Designing a nanobody against an HxlR family regulator

The target is an HxlR family transcriptional regulator from Burkholderiaceae, possibly a single domain of it: MTDAIELAVAPFASSRQSCSMEQYVKVLSGAWTLRIFWVLLGGGACRFAEIARTIGDVSPKVLTSQLRVLERGGFIERRVIRAKTPHVEYKLTERGLAIESVFRAMEKVAEDLFPTTGKAE

The starting nanobody, numbered sequentially rather than by an antibody scheme: QVQLQESGGGLVQPGGSLRLSCAASGLPTFGYVASWYRQAPGKERELVATTYGNGGDLQYADSVKGRFTISRDNAKNTVSLQMNSLKPEDTAVYYCNLEIFGPSWRSNYWGQGTQVTVSS

The two are predicted to dock like this:
Amino acid sequence: MTDAIELAVAPFASSRQSCSMEQYVKVLSGAWTLRIFWVLLGGGACRFAEIARTIGDVSPKVLTSQLRVLERGGFIERRVIRAKTPHVEYKLTERGLAIESVFRAMEKVAEDLFPTTGKAE
Amino acid sequence: QVQLQESGGGLVQPGGSLRLSCAASGLPTFGYVASWYRQAPGKERELVATTYGNGGDLQYADSVKGRFTISRDNAKNTVSLQMNSLKPEDTAVYYCNLEIFGPSWRSNYWGQGTQVTVSS
């Protein structure tokens, strides 16, 4: 049973508090975390539909759940914009922006370990 | 095809100003991160400034804070670097970089560079 169900957040109850690294790993392991991060890093403040459209192939239920995890972790903020037509936007917080260097380091290692196969010569 | 056209480099005296511009065409997606890098002779390429999203989130190398300003115009797909109070140590080839979300997840695009020379 290693492939059929992604190891997306499966709650494992524990009486001890998670250390900071364990908390980061939990957030980073979210199914769409990297793509949400990249969309917001490049797009800035984005509406839900813009995020969903840019990512593609994500259900609203899953996207909502993943955004909620990131918001609770303090990596994104959800803002209600009070304009003529009120709407909601999401953007990276300073904490969210701070993890960019972590993602870039992980990406560098991942390319060494899992080289892209479709790269044309 | 994503293409980057840099302009605005040149020769300037210490204390002077230059404005670099990077025009992007062929962008396949909305979200991109724009940066300026520079490479002085015999040195490694270094990050100078980055603009994220709508241009409200900015990052600068310590050596240029307060003197350089990065900005972007998403309607024209142009990224600019205003360089004030230039010093001889700012002499370098300056490169525009875009990171764009694409078919293989994320791609980097680079301009050919524009020379900035600061000398008396």

All structures and binding outcomes here are computed, and none is measured.

1. Problem: What does D57N+L58T+I100Y+S107G do to the starting nanobody, our first reference? Asp57 in CDR2 rests against the target's Leu97, while Leu58 and the CDR3 residues Ile100 and Ser107 make no consistent contact. Solution: The design is strongly disfavored by the calculation, and no reliable binding arrangement emerges. The contacts do not explain a loss this large.

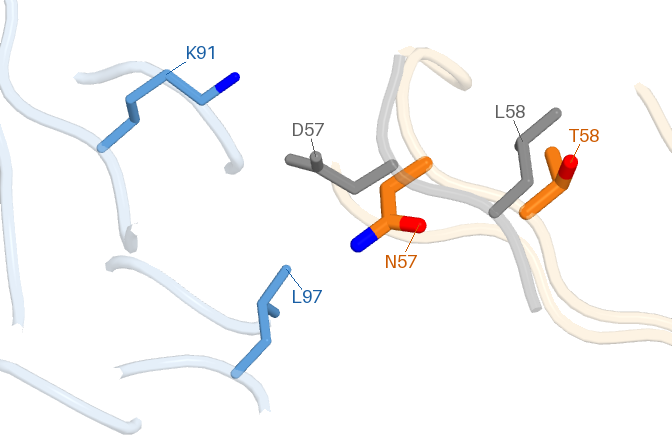
D57N and L58T near target Lys91 and Leu97, with old side chains in gray, new ones in orange and target residues in blue. Here and below, any dashes link polar atoms that lie close in one sampled model; only those that persist from model to model count as bonds in the text.

2. Problem: How does Y52N fare? Tyr52 in CDR2 lies against the target's Leu41, Leu97 and Glu100, and hydrogen-bonds to that glutamate. Solution: It underperforms in silico. Asn52 keeps only the Leu41 contact, probably because it is too short to reach Glu100. Elsewhere, binder Asn54 gains a hydrogen bond to the backbone of target Leu40, and binder Phe101 meets target Val39, but these do not compensate.

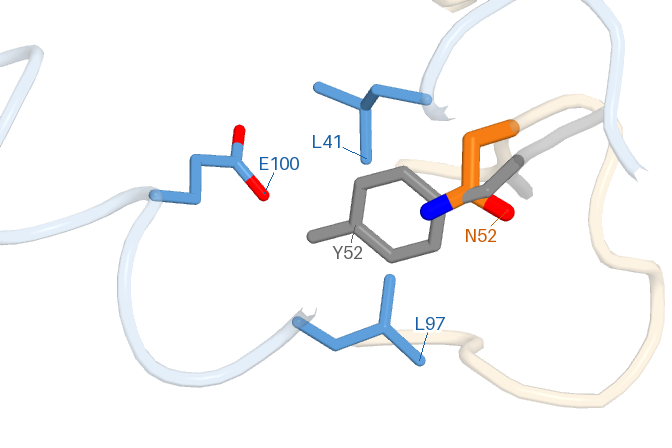
Y52N beside target Leu41, Leu97 and Glu100.

3. Problem: What follows from V33P+Y52E+F101L+R106Y? Val33 in CDR1 and Tyr52 both touch target Leu41. In CDR3, Phe101 and Arg106 lean on target Trp38, and Arg106 forms a salt bridge with target Glu107 while sitting near the like-charged target Arg104. Solution: The design is much less likely to bind, by the model, and cannot be placed with confidence. Putting a negative charge near target Glu100 and removing the salt bridge are both plausible causes.

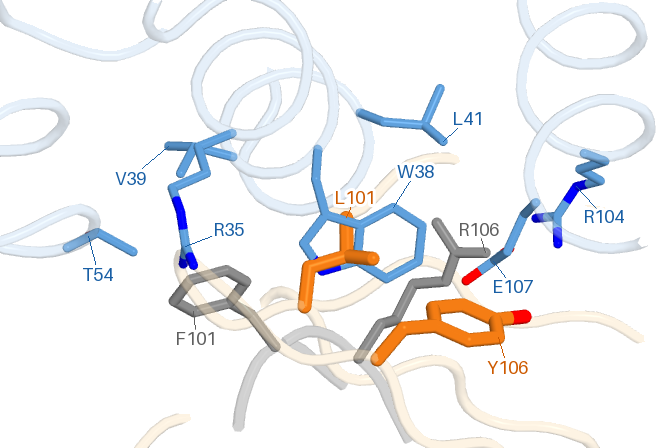
R106Y and F101L, overlaid on the reference pose, near target Trp38, Arg104 and Glu107.

4. Problem: What about Y52W+I100A+F101Y+R106S? Tyr52 bonds to target Glu100, Phe101 touches target Trp38 and Arg106 pairs with target Glu107, while Ile100 has no regular partner. Solution: This set is expected to reduce affinity sharply, and it yields no dependable complex. Serine cannot form arginine's salt bridge and tryptophan lacks tyrosine's hydroxyl, though neither replacement is tested alone.

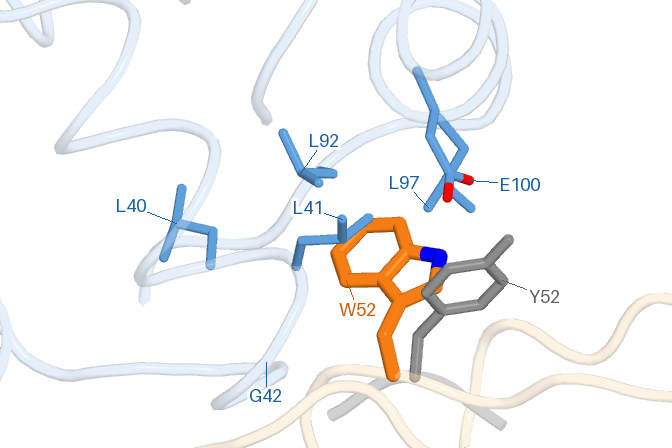
Y52W, overlaid on the reference pose, near target Leu41, Leu97 and Glu100.

5. Problem: What happens with G31F? Gly31 in CDR1 only grazes the target's Gly42 and Gly43, at the end of a helix. Solution: The calculation disfavors it, and the binding mode becomes uncertain. A rigid aromatic ring may be too bulky this close to the target's backbone.

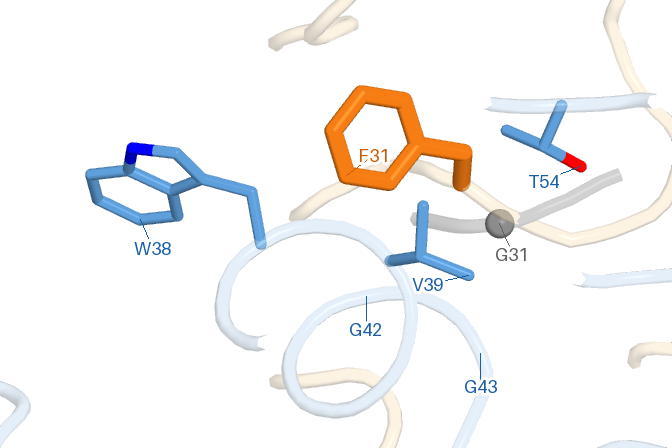
G31F near target Val39, Gly42, Gly43 and Thr54.

6. Problem: How does G31W+Y32F+G53N compare with the reference? Gly31 brushes the same glycine pair, while Tyr32 and Gly53 make backbone-to-backbone hydrogen bonds with target Gly42 and Leu41, respectively. Solution: It underperforms badly in silico, with no trustworthy structure for the complex. Backbone bonds need a close approach, which added bulk at binder position 31 or 53 could obstruct.

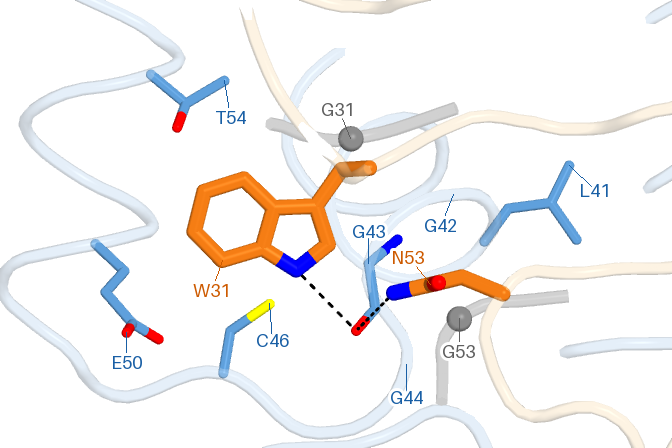
G31W and G53N near target Leu41, Gly42, Gly43 and Glu50.

7. Problem: And G31K+G53M+N54E? Gly53 bonds to the backbone of target Leu41, Gly31 skims target Gly42 and Gly43, and Asn54 lightly touches that Gly43. Solution: By the model, binding is far less likely, and no convincing arrangement is found. Both binder glycines give way to long side chains, so crowding is a reasonable guess. Glu54 might also be repelled by target Glu50.

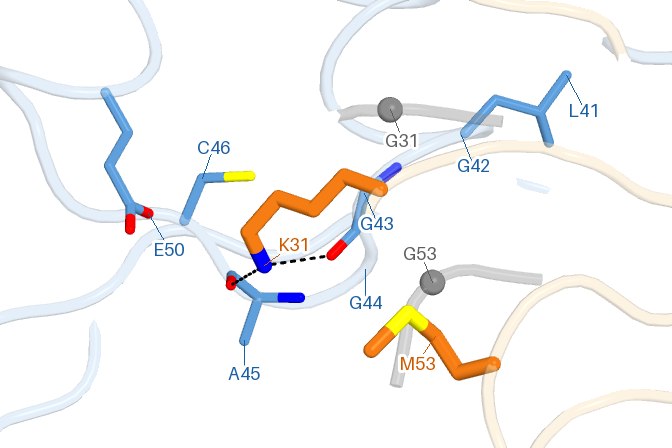
G53M and G31K near target Leu41, Gly42, Gly43 and Glu50.

8. Problem: What does Y52K do? The tyrosine covers target Leu41 and Leu97 and hydrogen-bonds to target Glu100. Solution: This replacement is expected to enhance affinity, and the design becomes the reference. Lys52 keeps the Leu41 contact and forms a salt bridge with Glu100, so a long hydrocarbon stem with a positive tip appears to suit this spot. Binder Phe30, Asn54 and Phe101 gain contacts with target Cys46, Gly43 and Thr54, respectively, while binder Tyr32 loses its backbone bond.

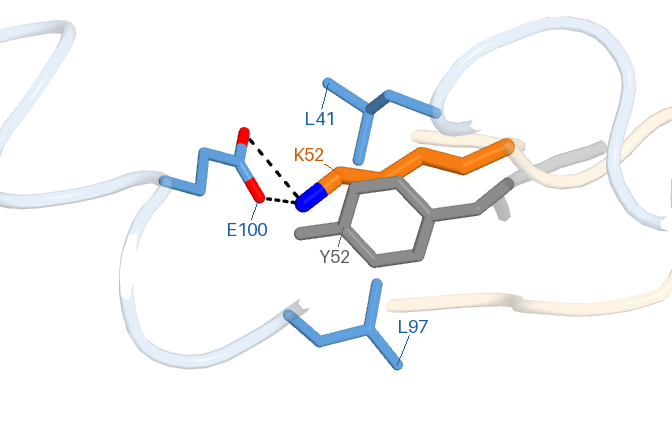
Y52K beside target Leu41, Leu97 and Glu100.

9. Problem: Where does F30R+G31N+Y32H lead in CDR1? Phe30 rests on target Gly43, Cys46 and Glu50. Gly31 grazes target Val39, Gly42 and Gly43, and Tyr32 just reaches Gly42. Solution: The design performs about the same in silico, so the reference stays. Arg30 forms a salt bridge with Glu50, Asn31 hydrogen-bonds to the Val39 backbone and target Thr54, and His32 still only brushes Gly42. Binder Pro103 gains a backbone bond to target Arg35. Losses may cancel these gains: binder Gly53 gives up a backbone bond to Gly42, and binder Phe101 leaves Thr54.

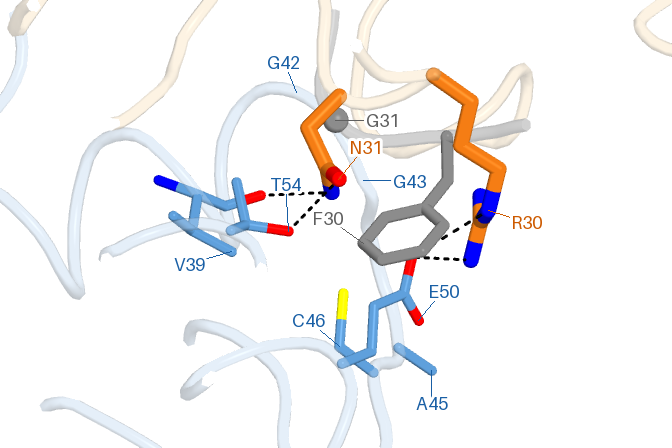
F30R and G31N near target Val39, Glu50 and Thr54.

10. Problem: How does K52Q turn out? Lys52 lies along target Leu41 and pairs with target Glu100. Solution: The calculation heavily disfavors it and gives no reliable placement. Glutamine is shorter and uncharged, which suggests the salt bridge matters. Neutral tyrosine does serve here, perhaps because it combines reach to Glu100 with broader hydrophobic contact.

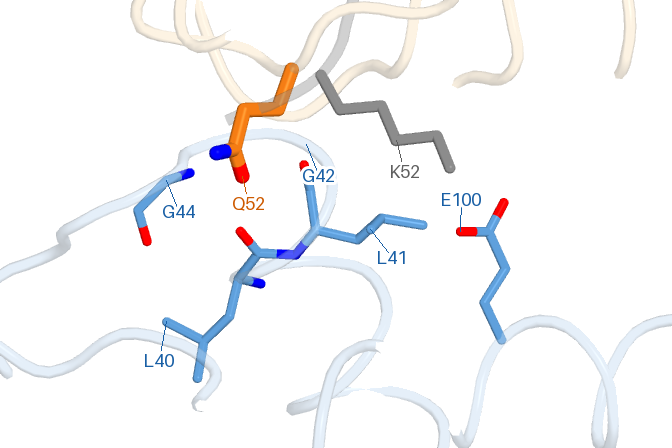
K52Q near target Leu41 and Glu100.

11. Problem: What is the effect of Q59N? Gln59 in CDR2 has no lasting contact with the target. Solution: Predicted affinity is essentially unchanged, and the reference is kept. Asn59 also stays clear of the target, which probably explains the indifference. The contacts of binder Gly53 with target Gly42 and binder Phe101 with target Thr54 disappear without evident cost.

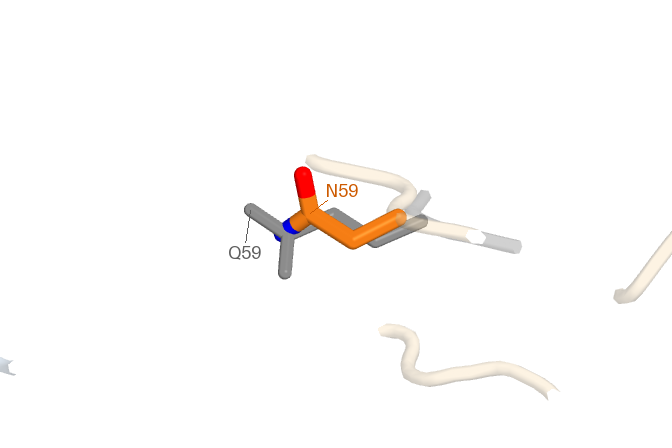
Q59N, with no target residue close enough to show.

12. Problem: What comes of F30L+G31V+G102L+R106K? Phe30 touches target Gly43, Cys46 and Glu50, Gly31 and Gly102 skim target Val39 and Arg35, respectively, and Arg106 engages target Trp38 and Glu107. Solution: The design is less likely to bind, by the model. Val31 nestles against target Val39, Gly42, Gly43 and Thr54, and Lys106 preserves arginine's contacts. However, Leu30 merely grazes Gly42, Leu102 finds no partner, and binder Gly53 loses its bond to Gly42. Binder Glu99 also comes close to the like-charged Glu107. Together these may outweigh the new packing.

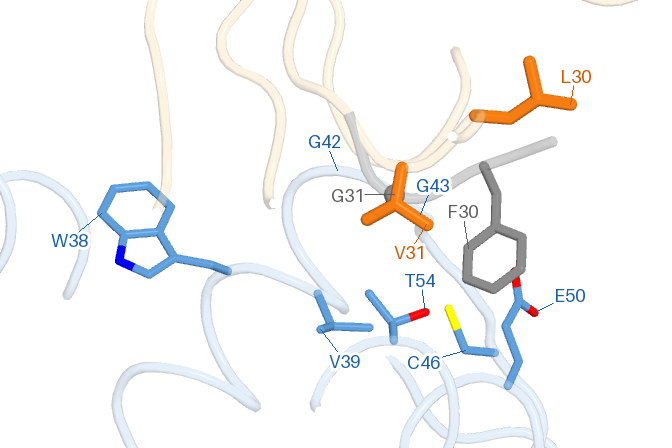
G31V and F30L near target Val39, Gly42, Gly43 and Thr54.

13. Problem: How does the model treat Y32K+V33N+D57Y+G102A? Val33 sits against target Leu41, Tyr32 and Gly102 lightly touch target Gly42 and Arg35, respectively, and Asp57 now has no steady partner. Solution: Affinity is expected to fall steeply, and the complex is poorly defined. A polar asparagine against the greasy Leu41 is one suspect, but the other replacements could contribute.

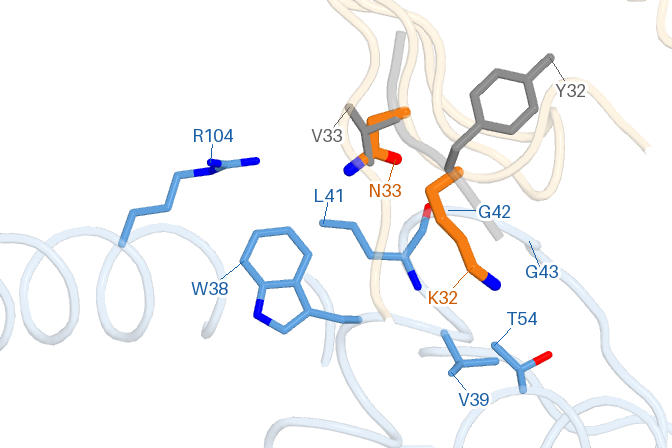
Y32K and V33N, overlaid on the reference pose, near target Trp38, Leu41 and Gly42.

14. Problem: What does F30N+G31N+N54R+F101M bring? Phe30 contacts target Gly43, Cys46 and Glu50, with Gly31 skimming the helix end. Asn54 touches target Gly43 and shares a backbone bond with Gly42. Phe101 covers target Arg35, Trp38, Val39, Thr54 and Ile55. Solution: The design outperforms in silico and takes over as the reference. Asn30 leaves the interface, but Asn31 hydrogen-bonds to Glu50 and the backbones of Val39 and Gly43. Arg54 keeps asparagine's contacts, adding a bond to the Gly43 backbone and a salt bridge with Glu50. Met101 retains phenylalanine's partners except Ile55, and the backbones of binder Pro103 and Ser104 bond to Arg35. The richer polar network plausibly helps, although no single replacement can take the credit.

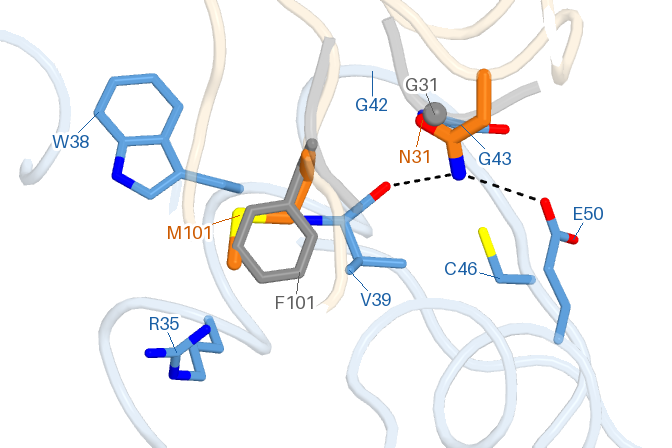
F101M and G31N near target Arg35, Trp38, Val39, Gly43 and Glu50.

15. Problem: What happens with D57N+L58T+Q59N? None of these CDR2 residues holds a consistent contact with the target. Solution: The design is favored by the calculation and is carried forward as the reference. Asn57 just brushes target Leu97, the other two stay away, and binder Arg54 loses its bond to the backbone of target Gly43. These contacts do not explain the gain. D57N and L58T also appear in design 1, so that loss may stem from its CDR3 replacements or its different background.

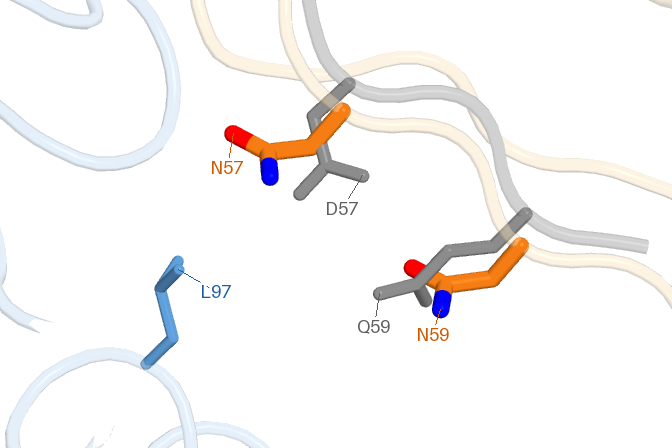
D57N and Q59N, with target Leu97 nearby.

16. Problem: How does N31S+Y32H+S104T+R106K fare? Asn31 bonds to target Val39, Gly43 and Glu50, and Tyr32 grazes target Gly42. Ser104's backbone bonds to target Arg35, and Arg106 engages target Trp38 and Glu107. Solution: The model rates binding as much less likely and settles on no clear arrangement. Serine may be too short to sustain asparagine's bonds. His32 and Lys106 each appear earlier in well-defined complexes, which casts some suspicion on N31S and S104T.

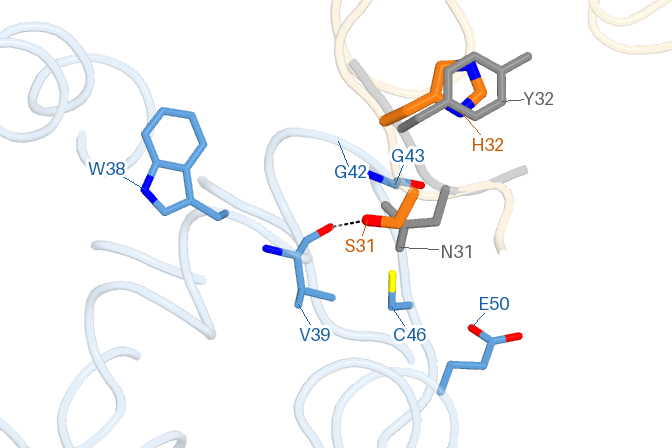
N31S and Y32H near target Val39, Gly42, Gly43 and Glu50.

17. Problem: What about Y32L+E99P+S104N? Tyr32 brushes target Gly42, Glu99 in CDR3 forms a salt bridge with target Arg104, and Ser104 bonds through its backbone to target Arg35. Solution: The design falls far below the reference in silico, without a credible binding mode. Proline cannot make that salt bridge and may distort CDR3, though its effect is not isolated.

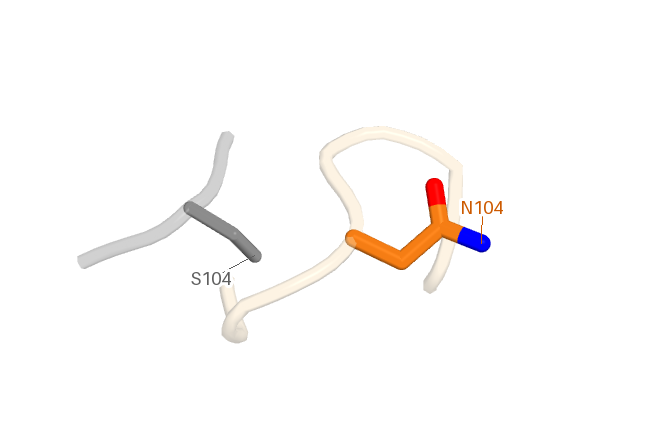
S104N, overlaid on the reference pose, with no target residue close enough to show.

18. Problem: What does G53R do? Gly53 in CDR2 hydrogen-bonds, backbone to backbone, with target Leu41 and Gly42. Solution: It is expected to reduce affinity greatly, and the nanobody can no longer be placed reliably. Glycine probably supplies the tight fit or backbone shape those bonds need, consistent with the poor showing of the designs carrying Asn53 and Met53.

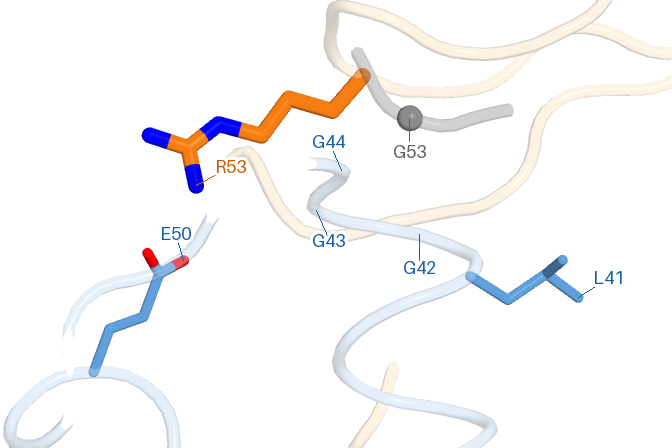
G53R, overlaid on the reference pose, near target Leu41, Gly42, Gly43 and Glu50.

The best overall is design 15, which carries F30N+G31N+Y52K+N54R+D57N+L58T+Q59N+F101M. It is strongly favored over the starting nanobody by the calculation, and its interface is predicted with confidence.

Its sequence is: QVQLQESGGGLVQPGGSLRLSCAASGLPTNNYVASWYRQAPGKERELVATTKGRGGNTNYADSVKGRFTISRDNAKNTVSLQMNSLKPEDTAVYYCNLEIMGPSWRSNYWGQGTQVTVSS

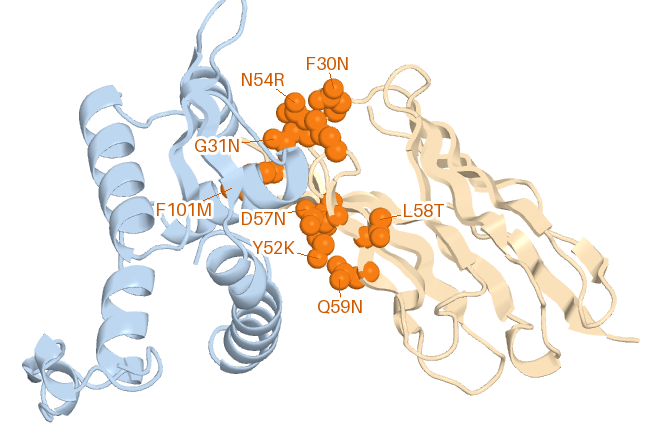
The final complex, with the target in pale blue, the nanobody in pale orange and side chains that differ from the start as orange spheres.

So what does this target want? The predictions favor a close approach to the helix end at target Leu41, Gly42 and Gly43, with glycine at binder position 53 for backbone bonding and a small hydrophobic residue, Val33, against Leu41. They favor a long, positive side chain at binder position 52, where lysine reaches target Glu100. These preferences at 52 and 53 have the firmest support, because they rest on single replacements.

The favored design also offers hydrogen-bonding Asn31 and positive Arg54 to target Glu50 and the nearby backbone. Its CDR3 lays Met101 and Trp105 over the helix around target Trp38, while the backbones of Pro103 and Ser104 bond to target Arg35. Opposite charges complete the interface, with binder Glu99 meeting target Arg104 and binder Arg106 meeting target Glu107.

The predictions disfavor neutral amides at binder position 52, large aromatic rings at 31 and every replacement tried at 53. Designs that remove the charge at 99 or 106 also do poorly in silico, though always alongside other replacements.